Designing a minibinder for a Lokiarchaeota Roadblock/LAMTOR2 protein

How does a small helical protein hold on to a surface where oily side chains lie among amides and charges? It has to cover the nonpolar parts without leaving polar groups stranded away from water. That was the problem posed by this largely helical site on the Roadblock/LAMTOR2 domain-containing protein of Candidatus Lokiarchaeota archaeon. Every structure and binding outcome here was computed, and none was measured.

The target sequence was: MSTARLTEILKQLIGNGFKAGIFALKDGLPIASQNNKNVNDKMVAAMAAMLADTAERAKADLDLSNMESIKIVYEDACILCRNINVAEGGNSYLLAVLVDKPDSDEVEKYHAQLMDWAVDNGRPILQKLSAL

The starting binder, 74 residues long, was: MSLEEKFLEMAEKGEDVKVALAFASQVAKDEDAEYDEEGKEAIKRILEKLEERLKDSEDAEEVKELKKKLAKRL

Computed backbone of the complex, before any changes:
């Protein structure tokens, strides 16, 4: 039910320049994903699993608080990841996207605004899923 | 709020007007994207605000080109 609304958010991200995007549980289990033709859903799921594993292992090994964001910069692309808290008591999700490396600070800020928008619109949907 | 409305607000405030320009540029690059009537109107308003706010800047020509590229789609 609510996954259709998350999928719509991701479709809008793809339409605004992201190559792939995924909402997942904090352990990396996919909830909704979208990708353009150059990326397949297994690649997107692998991205989410890697990010989740890295965040949780670093948190545990270094005794850190919750991850807030991850950014991995490649020569030609970026992976952007945000933690989404939906409830007291540690329920959290992640949003991860793949995008071409920005060619200016303005494009980088644009990507950040897209991420903010997606987190803000996704959080209430994830809150409802969490309450079930 | 819709994504288009978010970037219209940025263009209207003028603080991050060049971020709104980046959005408009991406809209133009994705030639196959389609927008509902609310989205089209927001993009038209963004372009009008960009033209007004950037008319004396180095970006004025880019805004004019974006308006031309998008005219048939909006």
């Amino acid at each position: 039910m609510s996954t259709a609304r998350l999928t719509e958010i991701l479709k809008q991200l793809i339409g605004n320049g992201f190559k792939a995007g995924i909402f997942a549980l904090k352990d990396g289990l996919p909830i909704a994903s979208q990708n353009n033709k150059n990326v397949n859903d297994k690649m997107v799921a692998a991205m989410a699993a890697m990010l989740a594993d890295t965040a949780e292992r670093a948190k545990a090994d270094l005794d850190l608080s919750n991850m807030e964001s991850i950014k991995i910069v490649y020569e030609d692309a970026c992976i952007l990841c945000r933690n989404i808290n939906v409830a007291e008591g540690g329920n959290s999700y992640l949003l991860a996207v793949l995008v071409d490396k920005p060619d200016s600070d303005e494009v980088e800020k644009y990507h950040a605004q897209l991420m903010d928008w997606a987190v803000d619109n996704g959080r209430p949907i994830l809150q409802k899923l969490s309450a079930l | 709020m819709s994504l288009e409305e978010k970037f219209l607000e940025m263009a209207e405030k003028g603080e991050d007007v060049k971020v709104a320009l980046a959005f408009a540029s991406q809209v133009a690059k994705d030639e196959d994207a389609e927008y509902d009537e609310e989205g089209k109107e927001a993009i038209k308003r963004i372009l009008e605000k960009l033209e007004e706010r950037l008319k004396d800047s180095e970006d004025a020509e880019e805004v004019k080109e974006l308006k031309k590229k998008l005219a048939k789609r909006l």

On the binder's first helix, Leu3, Lys6, Phe7 and Met10 faced the target's Tyr110, Gln113, Leu114 and Trp117. Its second helix gathered Val19, Ala22, Phe23 and Gln26 around that same tyrosine. A script chose the mutations, and each mutant was built from and compared with the best design so far, which I will call the working design.

When it came to M10L+D30N, predicted binding got better. Leu10 rested against the target's Gln113 as methionine had. In a binder loop, Asp30 had only grazed the target's Gly15, whereas Asn30 settled against it and hydrogen-bonded to its backbone. An amide can donate a hydrogen bond that a carboxylate cannot, which may have helped, although the binder's Lys18 also gained a salt bridge to the target's Glu106. Both mutations entered the working design.

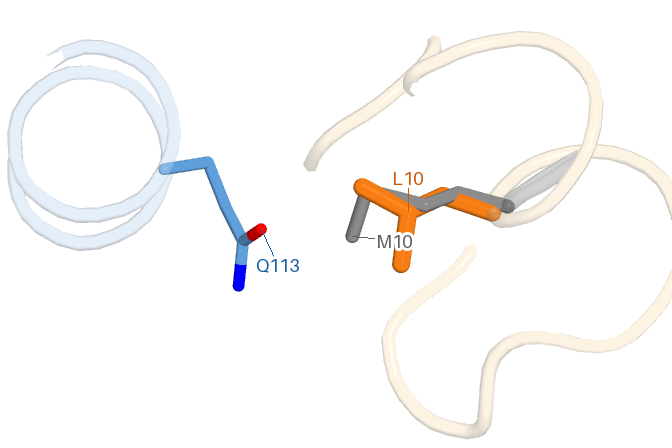
M10L beside the target's Gln113, with the old side chain gray, the new one orange and the target blue. Throughout, dashed lines are the polar contacts of just the one model drawn; a bond that most other predictions lack is treated as absent in the text.

L3I+K18Q was worth a look, because it impaired modelled binding. Ile3 kept leucine's contacts with the target's Asn16, Leu114 and Trp117 and added Gln12. Gln18 still touched the target's Glu106 but had no charge for a salt bridge, and the bridge from binder Asp16 to target Lys109 also disappeared. Lost charge pairing or isoleucine's different branching could have been responsible.

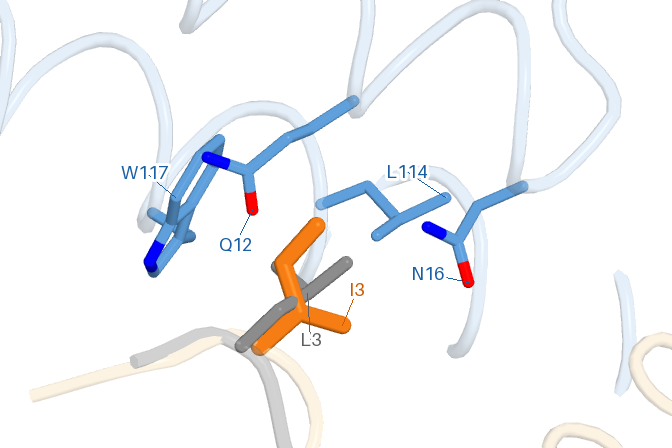
L3I among the target's Gln12, Asn16, Leu114 and Trp117.

Engineered into the working design, L3V+F23Y loosened predicted binding. The shorter Val3 still met the target's Leu114 and Trp117 but no longer reached Asn16, while Tyr23 lay against the target's Tyr110 as phenylalanine had. The binder's Lys18 also lost its salt bridge. Valine may have filled its space too sparsely.

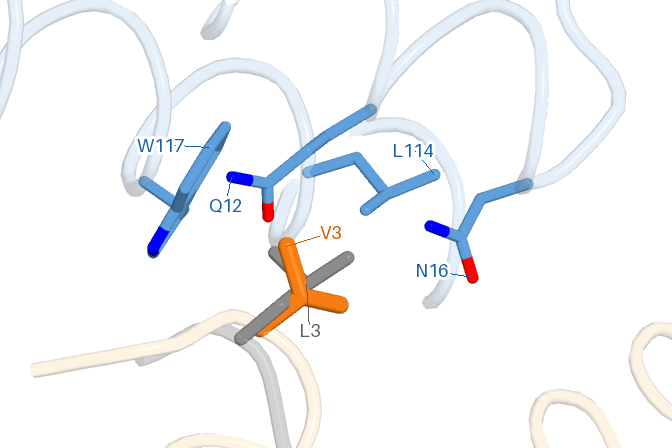
L3V with the target's Gln12, Asn16, Leu114 and Trp117.

Introduced into this binder, F23Y+Q26H was a roughly neutral change for computed binding. Tyr23 stayed on the target's Tyr110, and His26, polar like glutamine, preserved the contacts with the target's Asn16 and Tyr110. This hinted that valine had been the greater problem in the previous mutant. The working design stayed as it was.

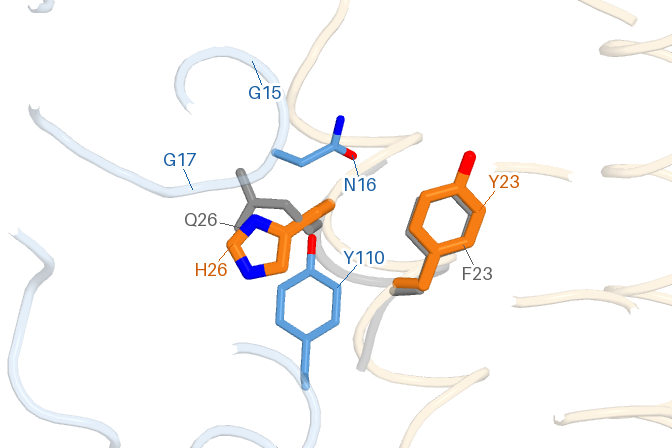
F23Y+Q26H near the target's Gly15, Asn16, Gly17 and Tyr110.

With K49A+E65R, predicted binding improved over the working design. These positions lay on the binder's third and fourth helices, and neither made lasting contact with the target before or after. Alanine generally favors helices, so an effect on the fold was conceivable, but the contacts offered no explanation. Both mutations were carried forward.

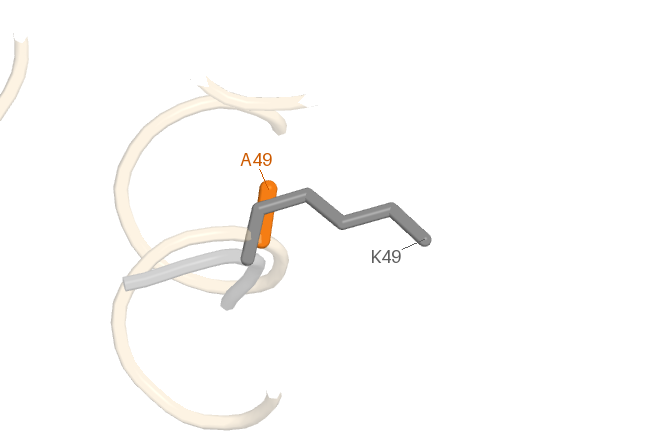
K49A on the binder, with no target residue near enough to be drawn.

The binder with L3F+F7V fell far short of the working design in predicted binding. Phe7 had covered the target's Tyr110, Gln113 and Leu114, whereas Val7 found no steady partner. Phe3 now reached those residues, keeping Trp117 but leaving Asn16, and the binder's Leu10 came away from Gln113. Apparently one ring could not stand in for the other, even with a new hydrogen bond from binder Tyr35 to the backbone of target Gly15.

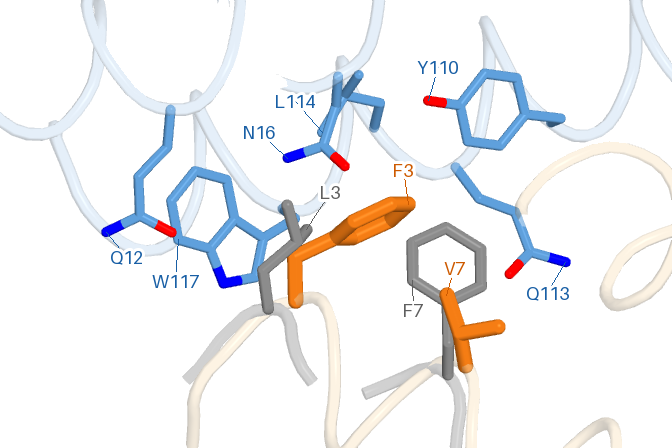
L3F+F7V with the target's Asn16, Tyr110, Gln113, Leu114 and Trp117.

Now, when it came to V19Y+Q26E, modelled binding got much worse. Val19 had nestled against the target's Lys109 and Tyr110, and Gln26 against its Asn16, Gly17 and Tyr110. The mutant could not be placed reliably on the target, so crowding by the tyrosine and the cost of partly burying a charge remained guesses.

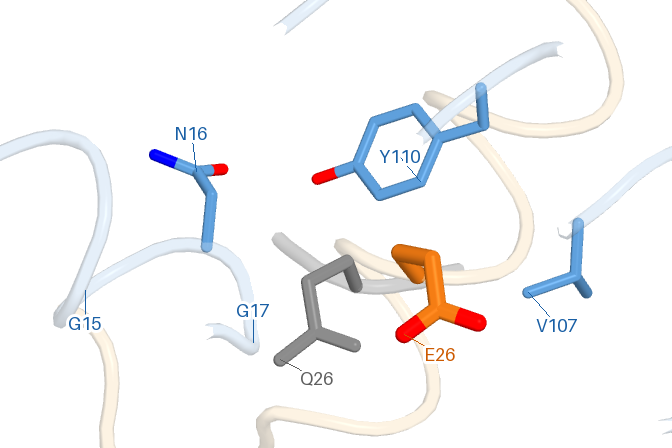
Q26E with the target's Asn16, Gly17, Val107 and Tyr110.

L3F+V19L deserved a look, because it sharply impaired predicted binding. Phe3 kept leucine's partners, and Leu19 added the target's Gln113 to valine's. Along the first helix, however, Lys6, Phe7 and Leu10 lost their respective packing against the target's Trp117, Leu114 and Gln113. The larger side chains may have propped that helix away from the surface.

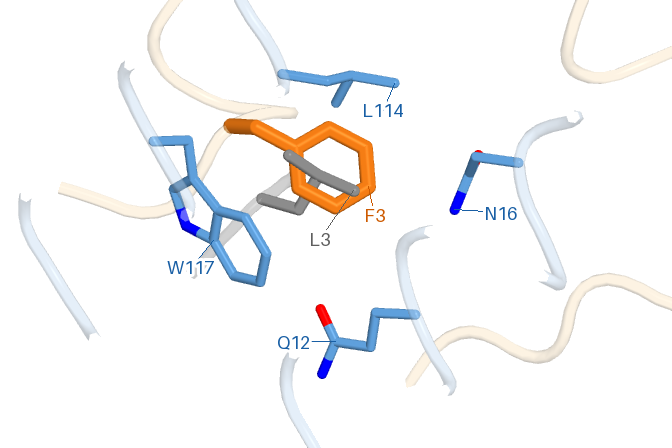
L3F among the target's Gln12, Asn16, Leu114 and Trp117.

Built into the working design, K6D+L10E greatly loosened computed binding. Lys6 had hydrogen-bonded to the target's Gln113 and lain along Trp117, and Leu10 had also touched Gln113. No dependable arrangement of the complex emerged. Two carboxylates a helical turn apart plausibly made poor substitutes for side chains offering hydrocarbon surface.

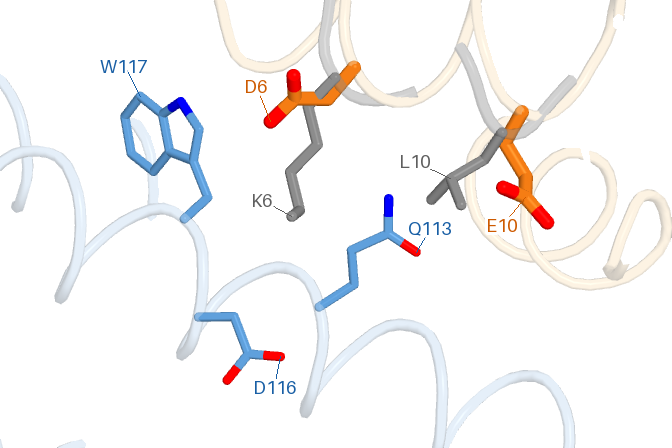
K6D+L10E with the target's Gln113, Asp116 and Trp117.

Introduced into this binder, F23Y+Q26N was a setback for predicted binding. Tyr23 again stayed on the target's Tyr110. Asn26, a carbon shorter than glutamine, made hydrogen bonds to the target's Asn16 and Tyr110 but no longer touched Gly17. Since Tyr23 had been tolerated alongside histidine, suspicion fell on asparagine, whose new bonds may not have repaid those given up with water.

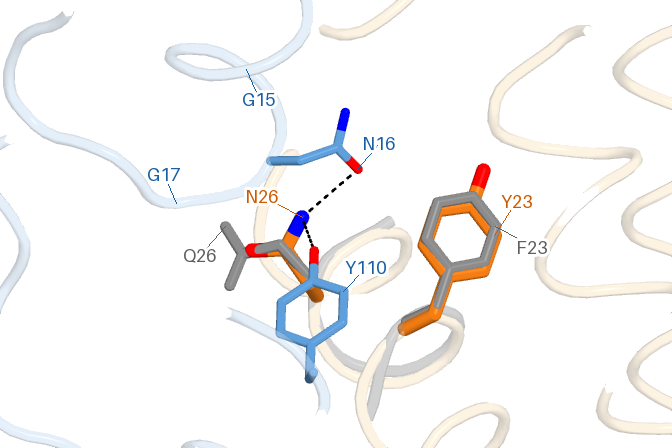
F23Y+Q26N near the target's Gly15, Asn16, Gly17 and Tyr110.

With S2Q, modelled binding deteriorated severely versus the working design. Serine and glutamine alike, just ahead of the binder's first helix, only brushed the target's Trp117, although binder Leu10 lost contact with target Gln113. That hardly explained so large a drop. Serine often caps the start of a helix, and losing such a cap was one possible cause.

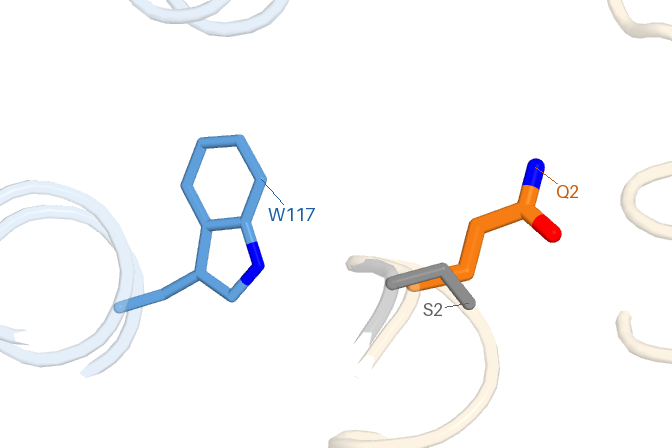
S2Q beside the target's Trp117.

The binder with L3S+D16G was predicted to underperform the working design by a wide margin. Serine removed the hydrocarbon that had met the target's Asn16, Leu114 and Trp117. Glycine removed a loop charge that had paired with the target's Lys109, albeit near the like-charged Glu106. Either loss could have mattered, but the mutant's position on the target was too uncertain to interpret.

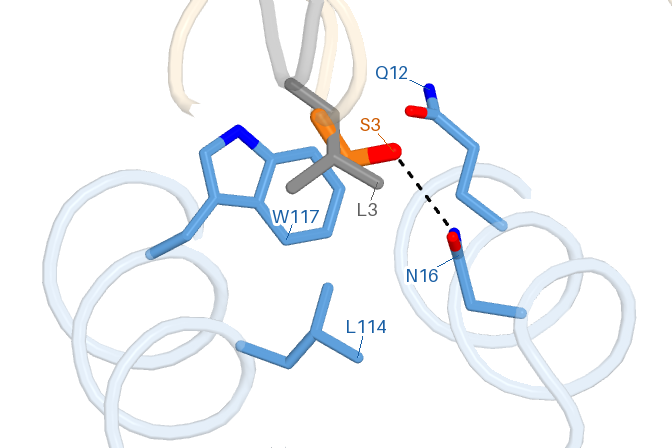
L3S with the target's Gln12, Asn16, Leu114 and Trp117.

When it came to K6A+K18R, predicted binding got far worse. Ala6 gave up lysine's hydrogen bond to the target's Gln113 and scarcely reached Trp117, while Arg18 kept the contact with the target's Glu106. The binder's Gln26 and Asn30 also lost packing against the target's Gly17 and Gly15. Trimming position 6 looked the likelier cause, though it was not tested alone.

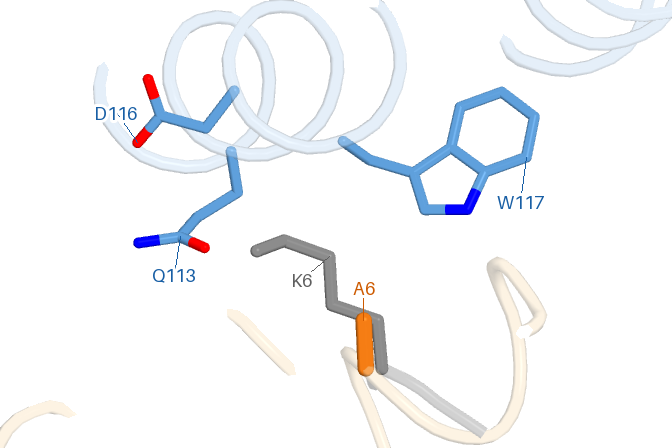
K6A near the target's Gln113, Asp116 and Trp117.

K6E+A22I was worth a look, because it hardly moved computed binding. Glu6 stayed against the target's Trp117 but lost Gln113. On the second helix, Ala22 had touched only the target's Tyr110, whereas Ile22 also reached Glu106 and Val107. A gain at one position may have offset a loss at the other. Neither mutation was kept.

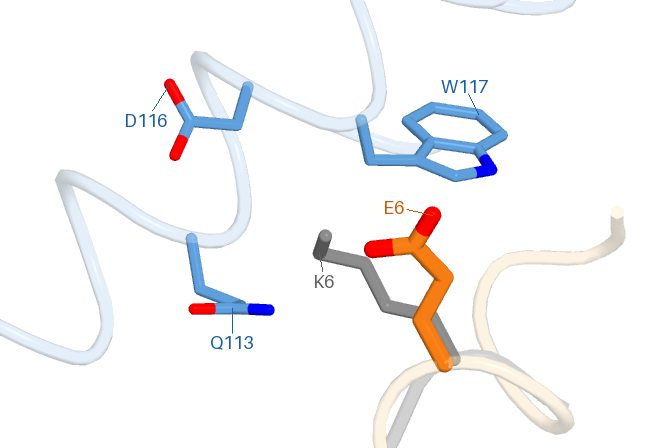
K6E near the target's Gln113, Asp116 and Trp117.

Engineered into the working design, K6T+Q26N loosened predicted binding drastically. Thr6 touched the target's Gln113 without lysine's hydrogen bond or its reach to Trp117. Asn26 hydrogen-bonded to the target's Tyr110 and Gly15 backbone but left Gly17, and binder Asn30 lost its packing on Gly15. New hydrogen bonds again seemed unable to make up for shorter side chains.

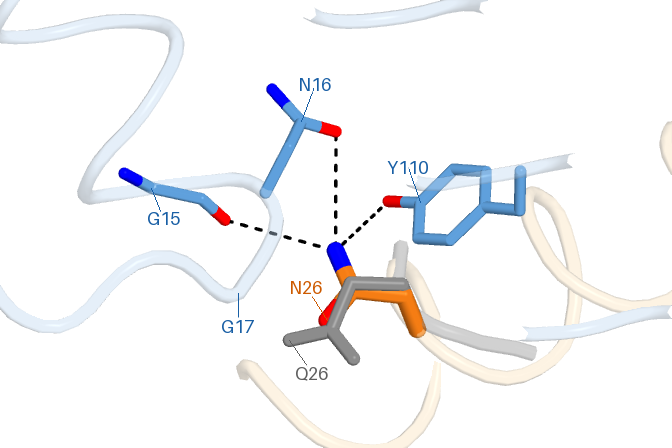
Q26N near the target's Gly15, Asn16, Gly17 and Tyr110.

Introduced into this binder, K6R+F23H was a major setback for modelled binding. Arg6 kept the hydrogen bond to the target's Gln113 and the contact with Trp117, adding Asp116 and a salt bridge to Asp120. His23 remained on the target's Tyr110, while binder Asn30 lost packing on target Gly15. These contacts did not account for the size of the drop, though a smaller, more polar ring may have covered Tyr110 less well than phenylalanine.

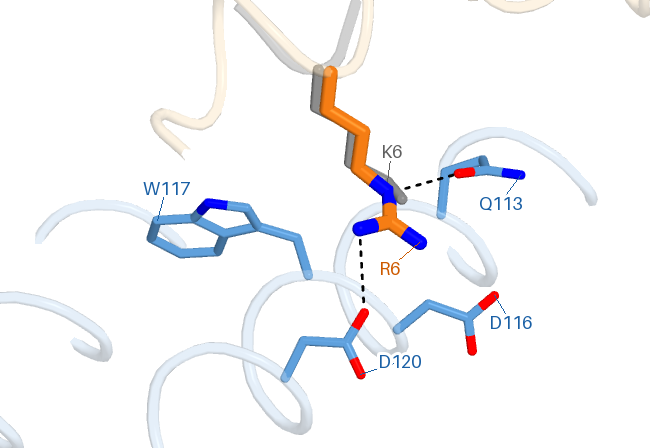
K6R with the target's Gln113, Asp116, Trp117 and Asp120.

With L3H+A22M, predicted binding deteriorated steeply versus the working design. His3 hydrogen-bonded to the target's Gln12 and Asn16, but put a polar ring where leucine had met Leu114 and Trp117. Met22 extended alanine's reach to the same target residues as isoleucine had. Polarity at position 3 was a plausible cause, although the long, flexible methionine could have contributed.

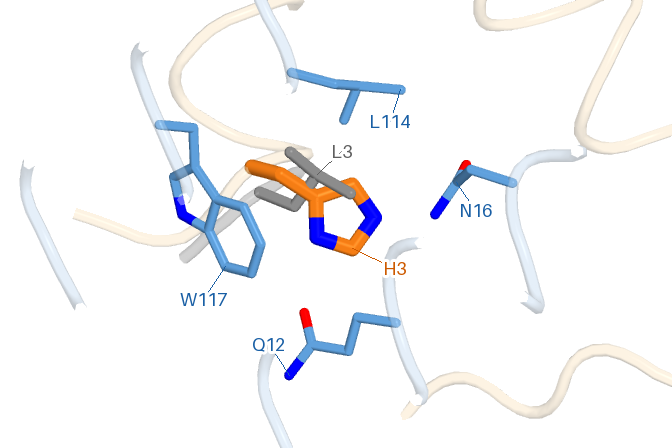
L3H among the target's Gln12, Asn16, Leu114 and Trp117.

The binder with A22V was predicted to outbind the working design. Val22 kept alanine's contact with the target's Tyr110 and added Glu106 and Val107. Binder Asp16 also settled against target Lys109, while binder Gln26 let go of target Asn16 and Gly17. Here a single mutation earned the credit, probably because its compact, branched side chain filled space that alanine had left open. It was kept.

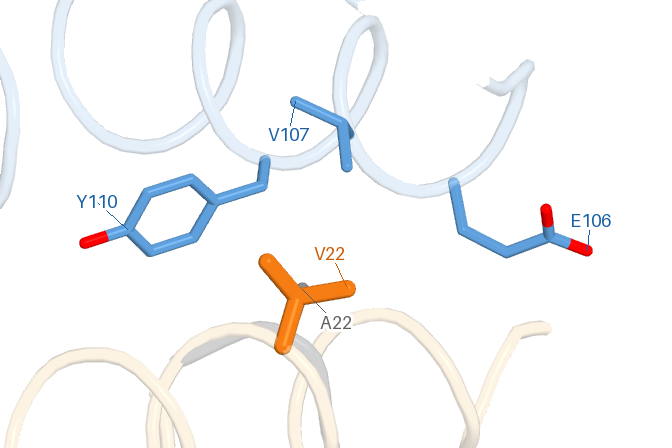
A22V beside the target's Glu106, Val107 and Tyr110.

The best design overall therefore carried M10L+A22V+D30N+K49A+E65R. It had a confidently modelled interface and was predicted to bind far better than the starting binder.

Its sequence was: MSLEEKFLELAEKGEDVKVALVFASQVAKNEDAEYDEEGKEAIKRILEALEERLKDSEDAEEVKRLKKKLAKRL

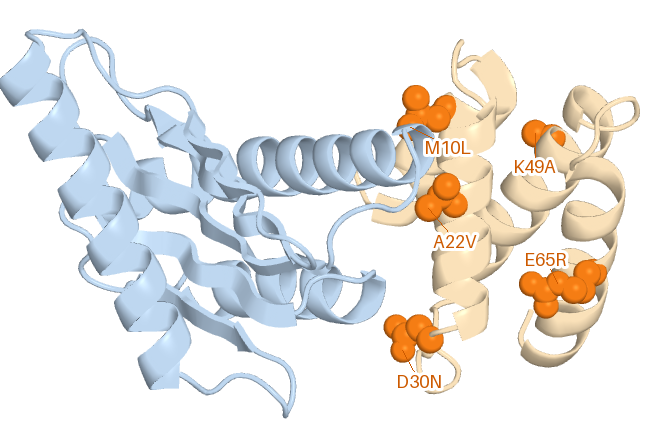
The final complex, with the target pale blue, the binder pale orange and the side chains that differ from the start as orange spheres.

So what did this target want from a binder? The predictions favored closely fitted nonpolar cover for the target's Tyr110, Leu114 and Trp117, supplied by Leu3 and Phe7 on the first helix and Val19, Val22 and Phe23 on the second, with Leu10 against the target's Gln113. Valine at position 22 was the only gain traced to one mutation. Around that core, they favored a long side chain at binder position 6 lying along the target's Trp117, glutamine or perhaps histidine at 26, Asn30 at the backbone of the target's Gly15, and Asp16 paired with its Lys109.

The predictions argued against replacing the binder's Leu3, since every mutant that did so fared worse, and against shrinking Phe7, enlarging Val19, shortening Lys6 or Gln26, or placing histidine at 23 or glutamate at 10 or 26. Those warnings all came from paired mutations and so remained tentative. The one warning from a lone mutation was against glutamine at position 2, where the predictions strongly favored serine even though it hardly met the target.